The target was the plasmid stabilization system protein ParE from Sphingobacteriaceae.

Target sequence: MSLSIFYTPTAKETLTAVYSFIEGKFGRHSADKFLLKAERTIAVVGKQPFLFRASAIDTQIRIALVTKQCSLFYLVRDSSVHLLFFWDNRQEPI

Starting nanobody, numbered sequentially along the chain: QVQLVESGGGLVQAGGSLRLSCAASGFTFRIKFMNWFRRAPGKEREFVAAIETRVGIAFYTDSVQGRFTISRDHAKNTVSLQMNSLRPEDTAVYYCAAVTDPMAMNSVYWGQGTRVTVSA

A model of the two together, with the target as the first chain:
């Protein structure tokens, strides 16, 4: 049985930001492939929340690799998974 | 040498507020996350809040969401935790932590902690 998946507002905002970055740099086809991988990764996280490694932040905060360049940080609770944010290593600080 | 110094702990009545601060110095690698953890009496240390330093993304454990706010001053390399609507369950030693690589467990640096006591 899969754990419940909860999107934080930040996860929604950062997913959109990474999508827009990829679309602007590499085109819509590449951005759509990224989104599909993100959706697949979220599904895996719900079924196997400890499959991906723990972050150095906390053992309950895990890091899933969506692509070589983009990670999903998520928090594991007893019956739920909370998506925290997507982090692409190519984006510059604001 | 790496140093994290917390301040701002103390005794406060339930419903009150406190602001914790943490100053980081001596880092030779960029700090990628500044964090707060806490340890209540008889319990394991637990995550409270973190802020990502590139974009400023903040995130919180469920029990403090909406009551606590983490913020960072880039110029002073400090992080603060504004704690509002405090409850007796928030009583703990609060620790600042800096992470230079979220993928490497040996990249976490800890402060000494500051005690917060919330009386009924």
């Amino acid at each position: 049985m899969s754990l419940s998946i909860f999107y934080t507002p930040t996860a929604k905002e950062t997913l959109t930001a990474v999508y827009s970055f990829i679309e602007g740099k590499f085109g819509r086809h590449s951005a759509d492939k990224f989104l599909l991988k993100a959706e697949r990764t979220i599904a895996v996280v719900g079924k196997q929340p400890f499959l991906f490694r723990a972050s150095a932040i906390d053992t309950q905060i895990r890091i899933a690799l969506v692509t070589k360049q983009c990670s999903l940080f998520y928090l594991v609770r007893d019956s739920s998974v909370h998506l925290l944010f997507f982090w692409d290593n190519r984006q510059e600080p604001i | 040498q790496v140093q994290l110094v917390e301040s701002g702990g103390g005794l406060v009545q339930a419903g009150g507020s406190l602001r914790l601060s943490c100053a980081a110095s001596g880092f030779t690698f960029r700090i990628k996350f500044m964090n707060w953890f806490r340890r209540a009496p008889g319990k394991e240390r637990e995550f409270v809040a973190a802020i990502e330093t590139r974009v400023g993304i903040a995130f919180y454990t469920d029990s403090v969401q909406g009551r606590f706010t983490i913020s960072r001053d880039h110029a002073k390399n400090t992080v603060s935790l504004q704690m509002n609507s405090l409850r007796p369950e928030d009583t703990a030693v609060y620790y600042c932590a800096a992470v230079t690589d979220p993928m490497a467990m040996n990249s976490v640096y800890w402060g000494q902690g500051t005690r917060v006591t919330v009386s009924a």

Every structure and binding outcome described here was predicted by computation, and none was measured in an assay.

## Variant 1: F33→L and R54→T

In the starting binder, F33 in CDR1 lay against the target's I57, F73 and F85, while R54 in CDR2 touched target P93. With F33→L and R54→T, the predicted outcome was a steep decline in binding. No reliable pose emerged. Leucine may have covered the hydrophobic patch less fully than phenylalanine, but either replacement could have been responsible. The start remained the working design.

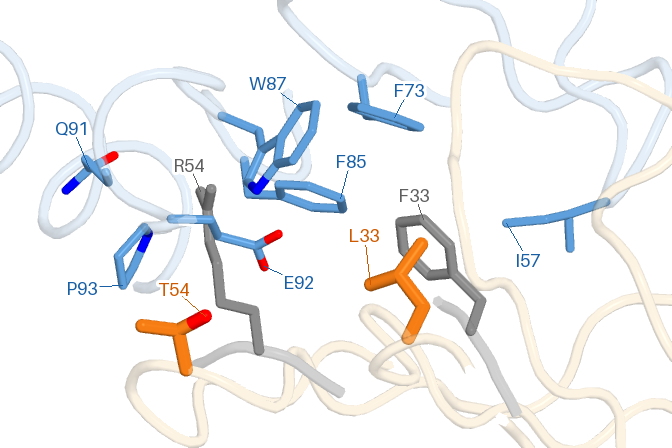
F33→L and R54→T near target I57, F73, F85 and P93, with old side chains gray, new ones orange and target residues blue. The close-ups each come from a single predicted structure, whose polar contacts are dashed; some don't hold up in repeat predictions, and the text doesn't count them.

## Variant 2: F33→L and V55→S

F33→L was next evaluated with V55→S, which replaced a CDR2 valine resting on target I94. This binder was predicted to bind far more weakly than the working design, and its placement was uncertain. The shared replacement cast suspicion on losing the F33 ring, without isolating it.

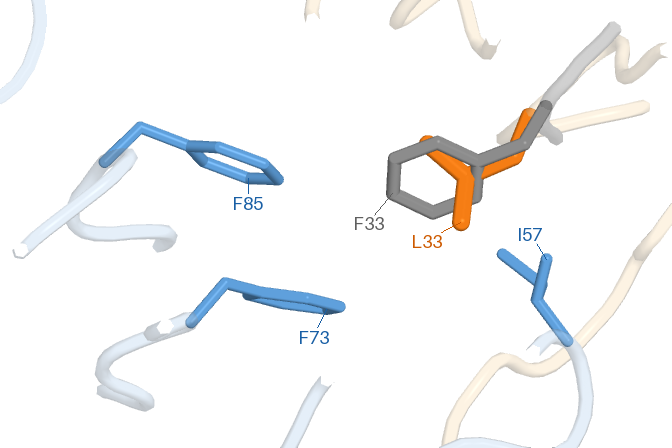
F33→L beside target I57, F73 and F85.

## Variant 3: V99→Q and M103→Q

In CDR3, V99 grazed target A56, while M103 touched target I63 and hydrogen-bonded through its backbone to target R53. Given V99→Q and M103→Q, binding was expected to diminish. The new contacts could not be established. Polar amides are costly to bury without hydrogen-bond partners, so glutamine may have suited these nonpolar neighbours poorly.

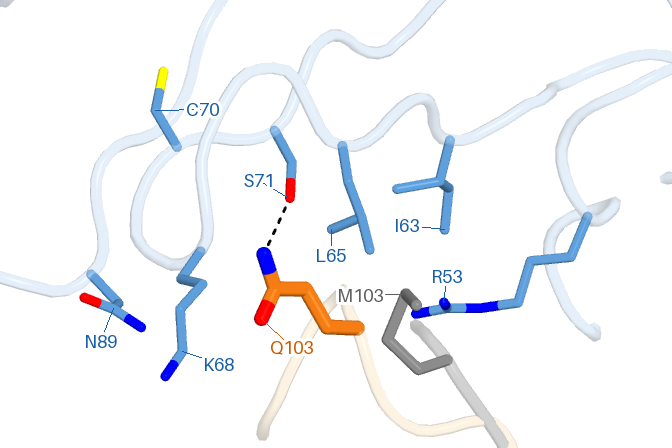
M103→Q with target R53, I63 and L65.

## Variant 4: F59→S

The CDR2 residue F59 sat against the target's I57, I61 and L84. F59→S amounted to a large downgrade in predicted binding, leaving no dependable pose. Because this replacement came alone, the loss could be assigned to it. A small, polar serine probably could not fill the space between those aliphatic side chains.

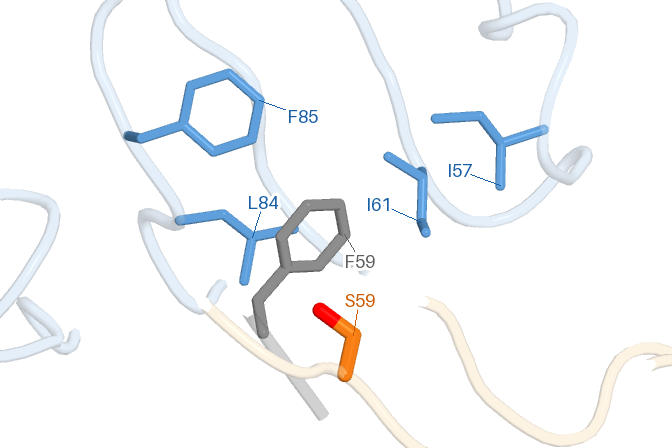
F59→S among target I57, I61, L84 and F85.

## Variant 5: V55→Y and A58→N

V55→Y and A58→N altered CDR2, where the valine touched target I94 and the alanine had no lasting partner. Predicted binding was judged about equivalent to that of the working design. Y55 reached the target's T10, T14 and F85, while N58 made no steady contact. The tyrosine seemed to trade one contact surface for another, and neither replacement was kept.

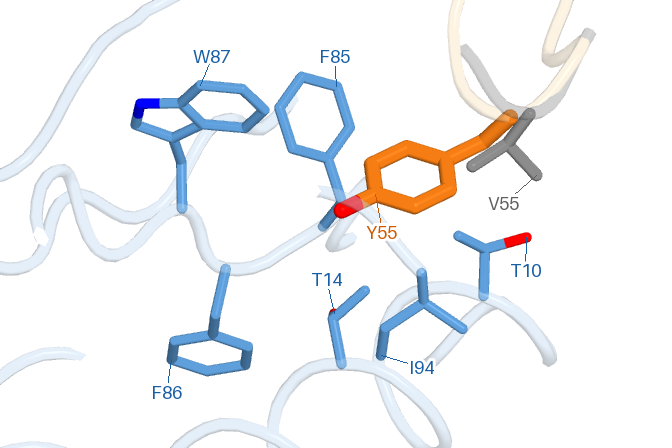
V55→Y near target T10, T14, F85 and I94, with the old binder laid onto the new pose.

## Variant 6: F33→L and V99→Y

F33→L removed the ring facing target I57, F73 and F85, and V99→Y enlarged a CDR3 residue that skimmed target A56. Carrying both, the binder was predicted to bind far worse than the working design. It could not be placed reliably, and the resemblance to earlier F33→L variants left the tyrosine's own effect unknown.

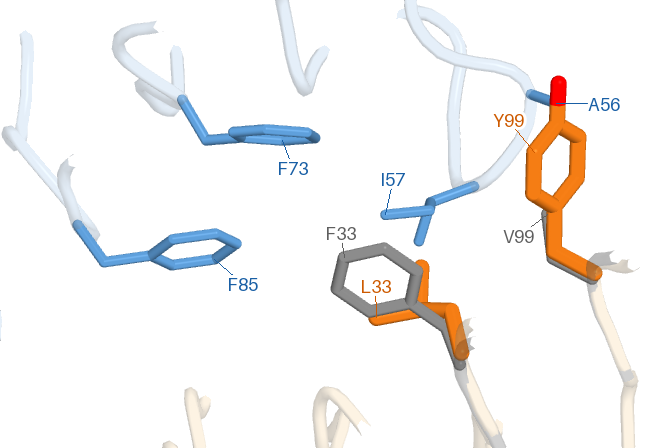
F33→L and V99→Y near target A56, I57, F73 and F85, with the variant laid onto the earlier design's pose.

## Variant 7: F33→L and M103→Y

Here F33→L was joined by M103→Y, at the CDR3 position touching target R53 and I63. The computed outcome was a decline in binding, again without a trustworthy pose. The drop was milder than in the earlier F33→L variants, perhaps because an aromatic residue at binder position 103 offered some compensation.

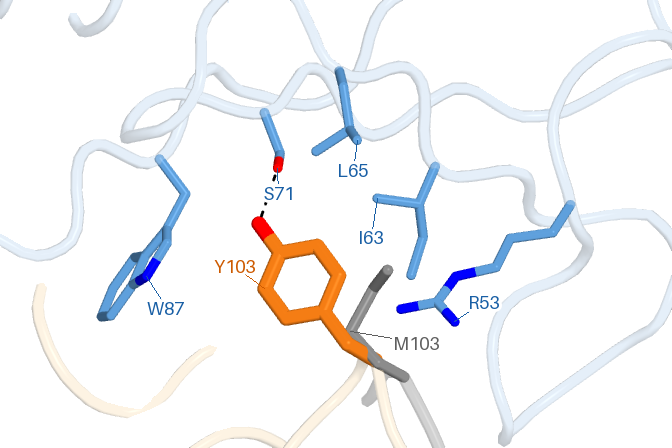
M103→Y with target R53, I63, L65 and W87.

## Variant 8: D101→L

D101→L was evaluated alone, replacing a CDR3 aspartate that only brushed target A56. This binder was expected to bind more weakly than the working design, and its pose was unresolved. So slight a contact did not explain the loss, although the aspartate might have helped shape the loop.

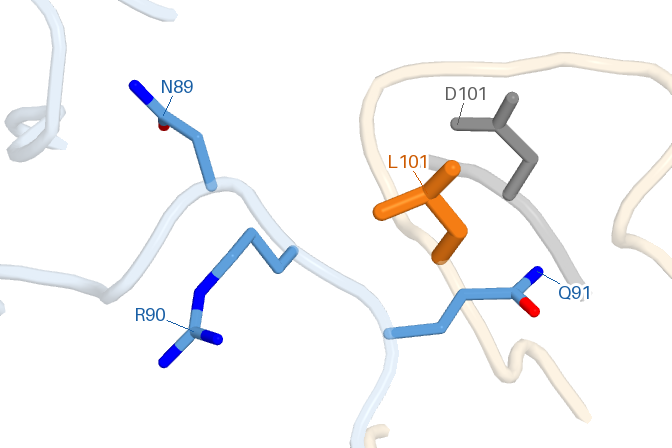
D101→L near target N89, R90 and Q91.

## Variant 9: M103→W and M105→P

Of the CDR3 methionines, M103 contacted target R53 and I63, and M105 leaned on target A56. Given M103→W and M105→P, binding was expected to improve, and this variant became the working design.

W103 stayed against target I63 without the backbone hydrogen bond to R53, P105 only grazed target A56, and binder E52 gained contact with target W87. Tryptophan may have supplied a broader nonpolar face while proline stiffened the loop, but their contributions could not be separated.

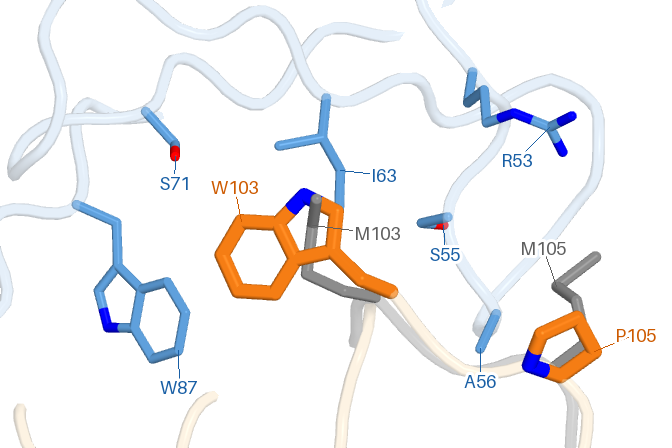
M103→W and M105→P with target R53, A56, I63 and W87.

## Variant 10: R54→S and V55→I

In the new working design, R54 hydrogen-bonded to the backbone of target D88 and Q91 and touched P93, while binder V55 skimmed target I94. R54→S with V55→I was a downgrade in modelled binding.

S54 kept the P93 contact but made neither hydrogen bond, and I55 only brushed target W87 and Q91. Binder E52 and P102 also lost their packing against W87. Serine was probably too short to reach the backbone carbonyls available to arginine, though isoleucine may have contributed.

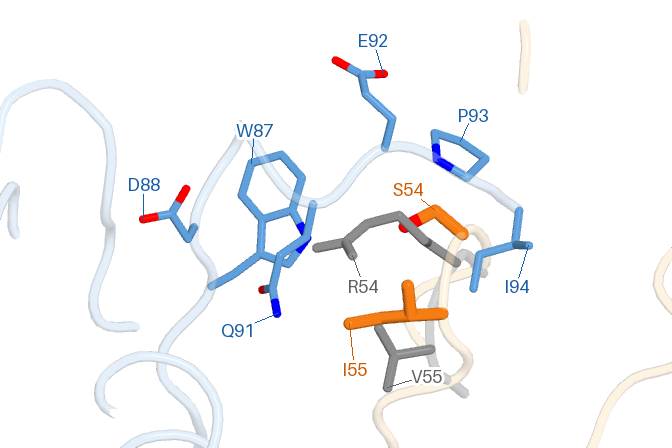
R54→S and V55→I near target W87, D88, Q91, P93 and I94.

## Variant 11: F33→Y

F33→Y added a hydroxyl to the ring lying against target I57, F73 and F85. Predicted binding was judged far worse than the working design's, and no convincing pose was found. This lone replacement showed that an aromatic ring was not sufficient. The patch probably had neither room nor a polar partner for the hydroxyl.

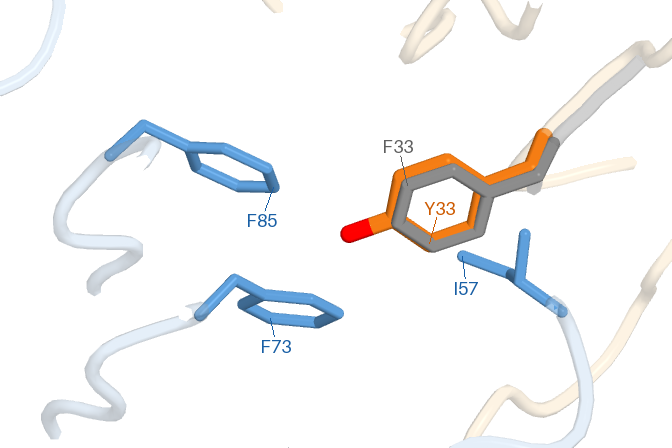
F33→Y beside target I57, F73 and F85.

## Variant 12: F33→I and E52→Q

F33→I put a branched side chain at the same patch, and E52→Q neutralized a CDR2 glutamate that touched and hydrogen-bonded to target W87. Carrying these, the binder was expected to bind far worse than the working design. Its contacts were uncertain. The result fitted a need for phenylalanine's flat shape, but said little about glutamine alone.

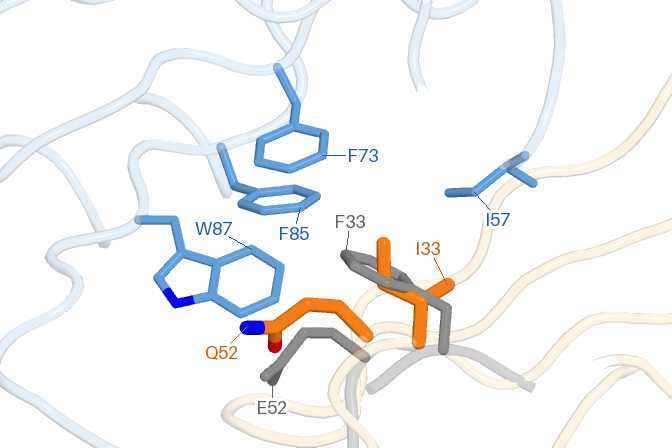
F33→I and E52→Q with target I57, F73, F85 and W87.

## Variant 13: V55→E

V55→E introduced a negative charge where the CDR2 valine lightly touched target I94. The predicted outcome was a large improvement in binding, and the replacement entered the working design.

E55 itself only grazed target Q91. In the framework, D62 gained contact with target H82 and Q65 with target P9, while binder R54 lost its hydrogen bond to Q91. The glutamate's own contacts did not explain the gain. It may have suited an exposed position and let the binder settle differently.

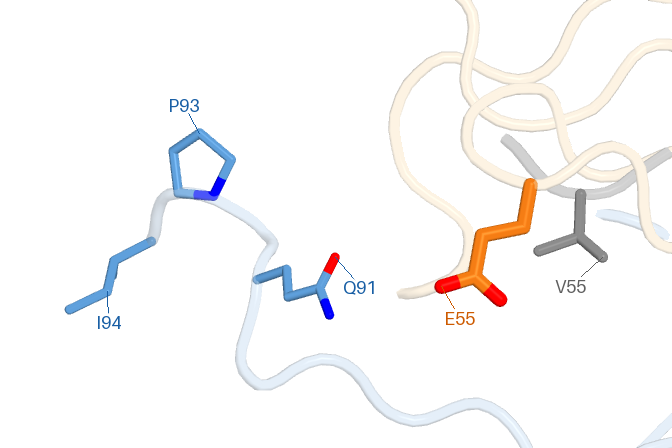
V55→E near target Q91, P93 and I94.

## Variant 14: V99→L and A104→D

V99→L and A104→D were evaluated in CDR3, where V99 now rested on target I57 and A104 brushed target A56. This binder was predicted to bind more strongly than the working design, so both replacements were carried forward.

L99 and D104 kept those same contacts. Binder N35 also met target I57, while binder R54 stopped touching target Q91. The longer leucine may have fitted more snugly against I57, with aspartate facing solvent, but neither was tested alone.

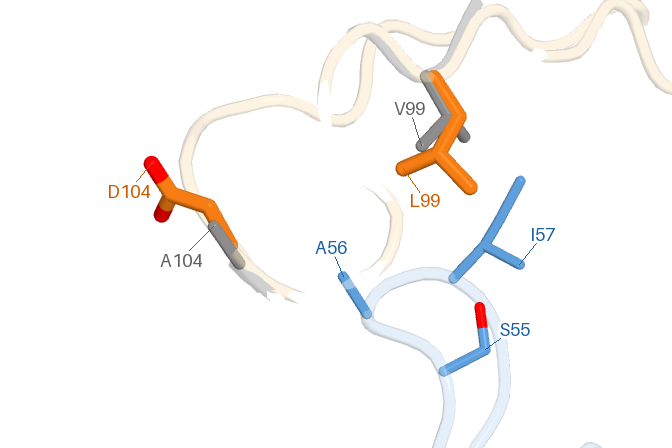
V99→L and A104→D beside target S55, A56 and I57.

## Variant 15: K32→Y and F33→L

In CDR1, K32 now skimmed target E92, and F33 lay against target F73, F85 and W87. K32→Y with F33→L was a severe downgrade in predicted binding and gave no reliable pose. The gains elsewhere had apparently not made phenylalanine dispensable, although removing a positive charge near E92 might also have hurt.

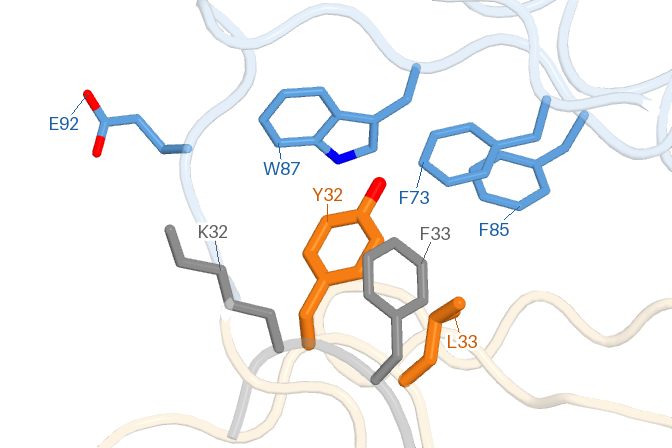
K32→Y and F33→L with target F73, F85, W87 and E92.

## Variant 16: I57→K and V108→N

The binder's own I57, in CDR2, touched target T14, while V108 in CDR3 covered target A56 and I57. With I57→K and V108→N, computed binding was judged worse than the working design's.

K57 still touched T14 and formed a salt bridge with target E13, and N108 hydrogen-bonded to the backbone of target A56. Binder F33 and F47 gained contact with target I57, and L99 with target A56. However, binder N35, F59 and Q65 parted from target I57, T10 and P9, respectively. The new polar bonds probably did not repay the lost packing and the cost of shedding water.

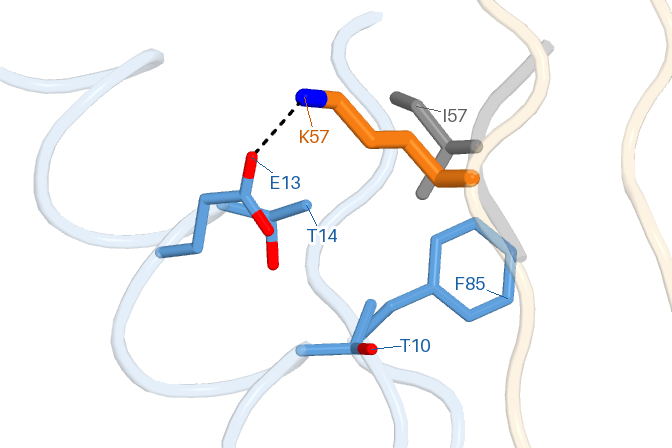
Binder I57→K near target T10, E13, T14 and F85.

## Variant 17: R30→N

R30 in CDR1 formed a salt bridge with target E92. Carrying R30→N, the binder was predicted to bind much like the working design, which stayed unchanged. N30 had no persistent target contact, suggesting that the bridge contributed little, as is common for ion pairs exposed to water.

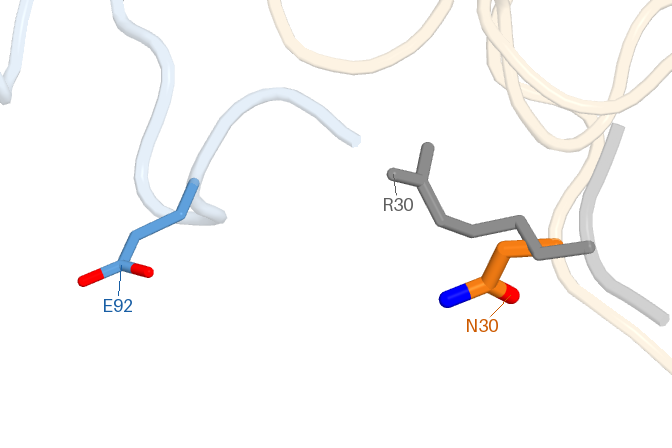
R30→N beside target E92.

## Variant 18: R30→T and E52→P

R30→T removed the same salt bridge, and E52→P replaced the glutamate lying against target W87, close to the like charge of target E92. The modelled outcome was a sharp decline in binding, with no dependable pose. Since losing R30 had been tolerated, proline was the likelier cause. It may have distorted the CDR2 backbone, outweighing any relief from charge repulsion.

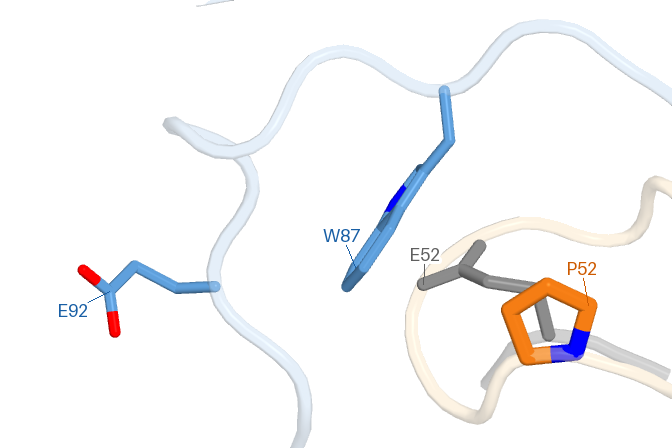
E52→P with target W87 and E92.

## The resulting design

Variant 14 was the best overall, with far better predicted binding than the start and a confidently modelled interface. It carried V55→E, V99→L, M103→W, A104→D and M105→P.

Final sequence: QVQLVESGGGLVQAGGSLRLSCAASGFTFRIKFMNWFRRAPGKEREFVAAIETREGIAFYTDSVQGRFTISRDHAKNTVSLQMNSLRPEDTAVYYCAALTDPWDPNSVYWGQGTRVTVSA

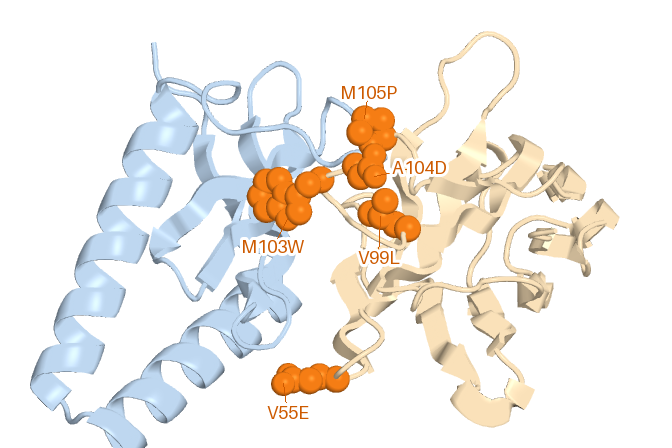
The whole final complex, with the target pale blue, the binder pale orange and side chains that differ from the start as orange spheres.

## What the predictions favored

Above all, the predictions favored phenylalanine at binder positions 33 and 59. F33 met the target's aromatic F73, F85 and W87, while F59 met target T10, L84 and F85. Around target I57 they favored a largely nonpolar surround, supplied by binder F37, L99, V108 and W110. W103, against target R53, I63 and L65, was favored together with P105, as L99 was with D104.

In CDR2, the clearest predicted gain came from glutamate at position 55, despite its slight contact. Paired replacements gave more tentative support for keeping E52 against target W87 and a long hydrogen-bond donor, R54, at the backbone of target D88.

The predictions argued against tyrosine at binder position 33, serine at 59 and leucine at 101. With less certainty, they also disfavored aliphatic residues at 33, proline at 52 and polar amides at 99, 103 or 108. Salt bridges counted for little where they were tested, so the predictions favored preserving close hydrophobic packing over adding charge pairs.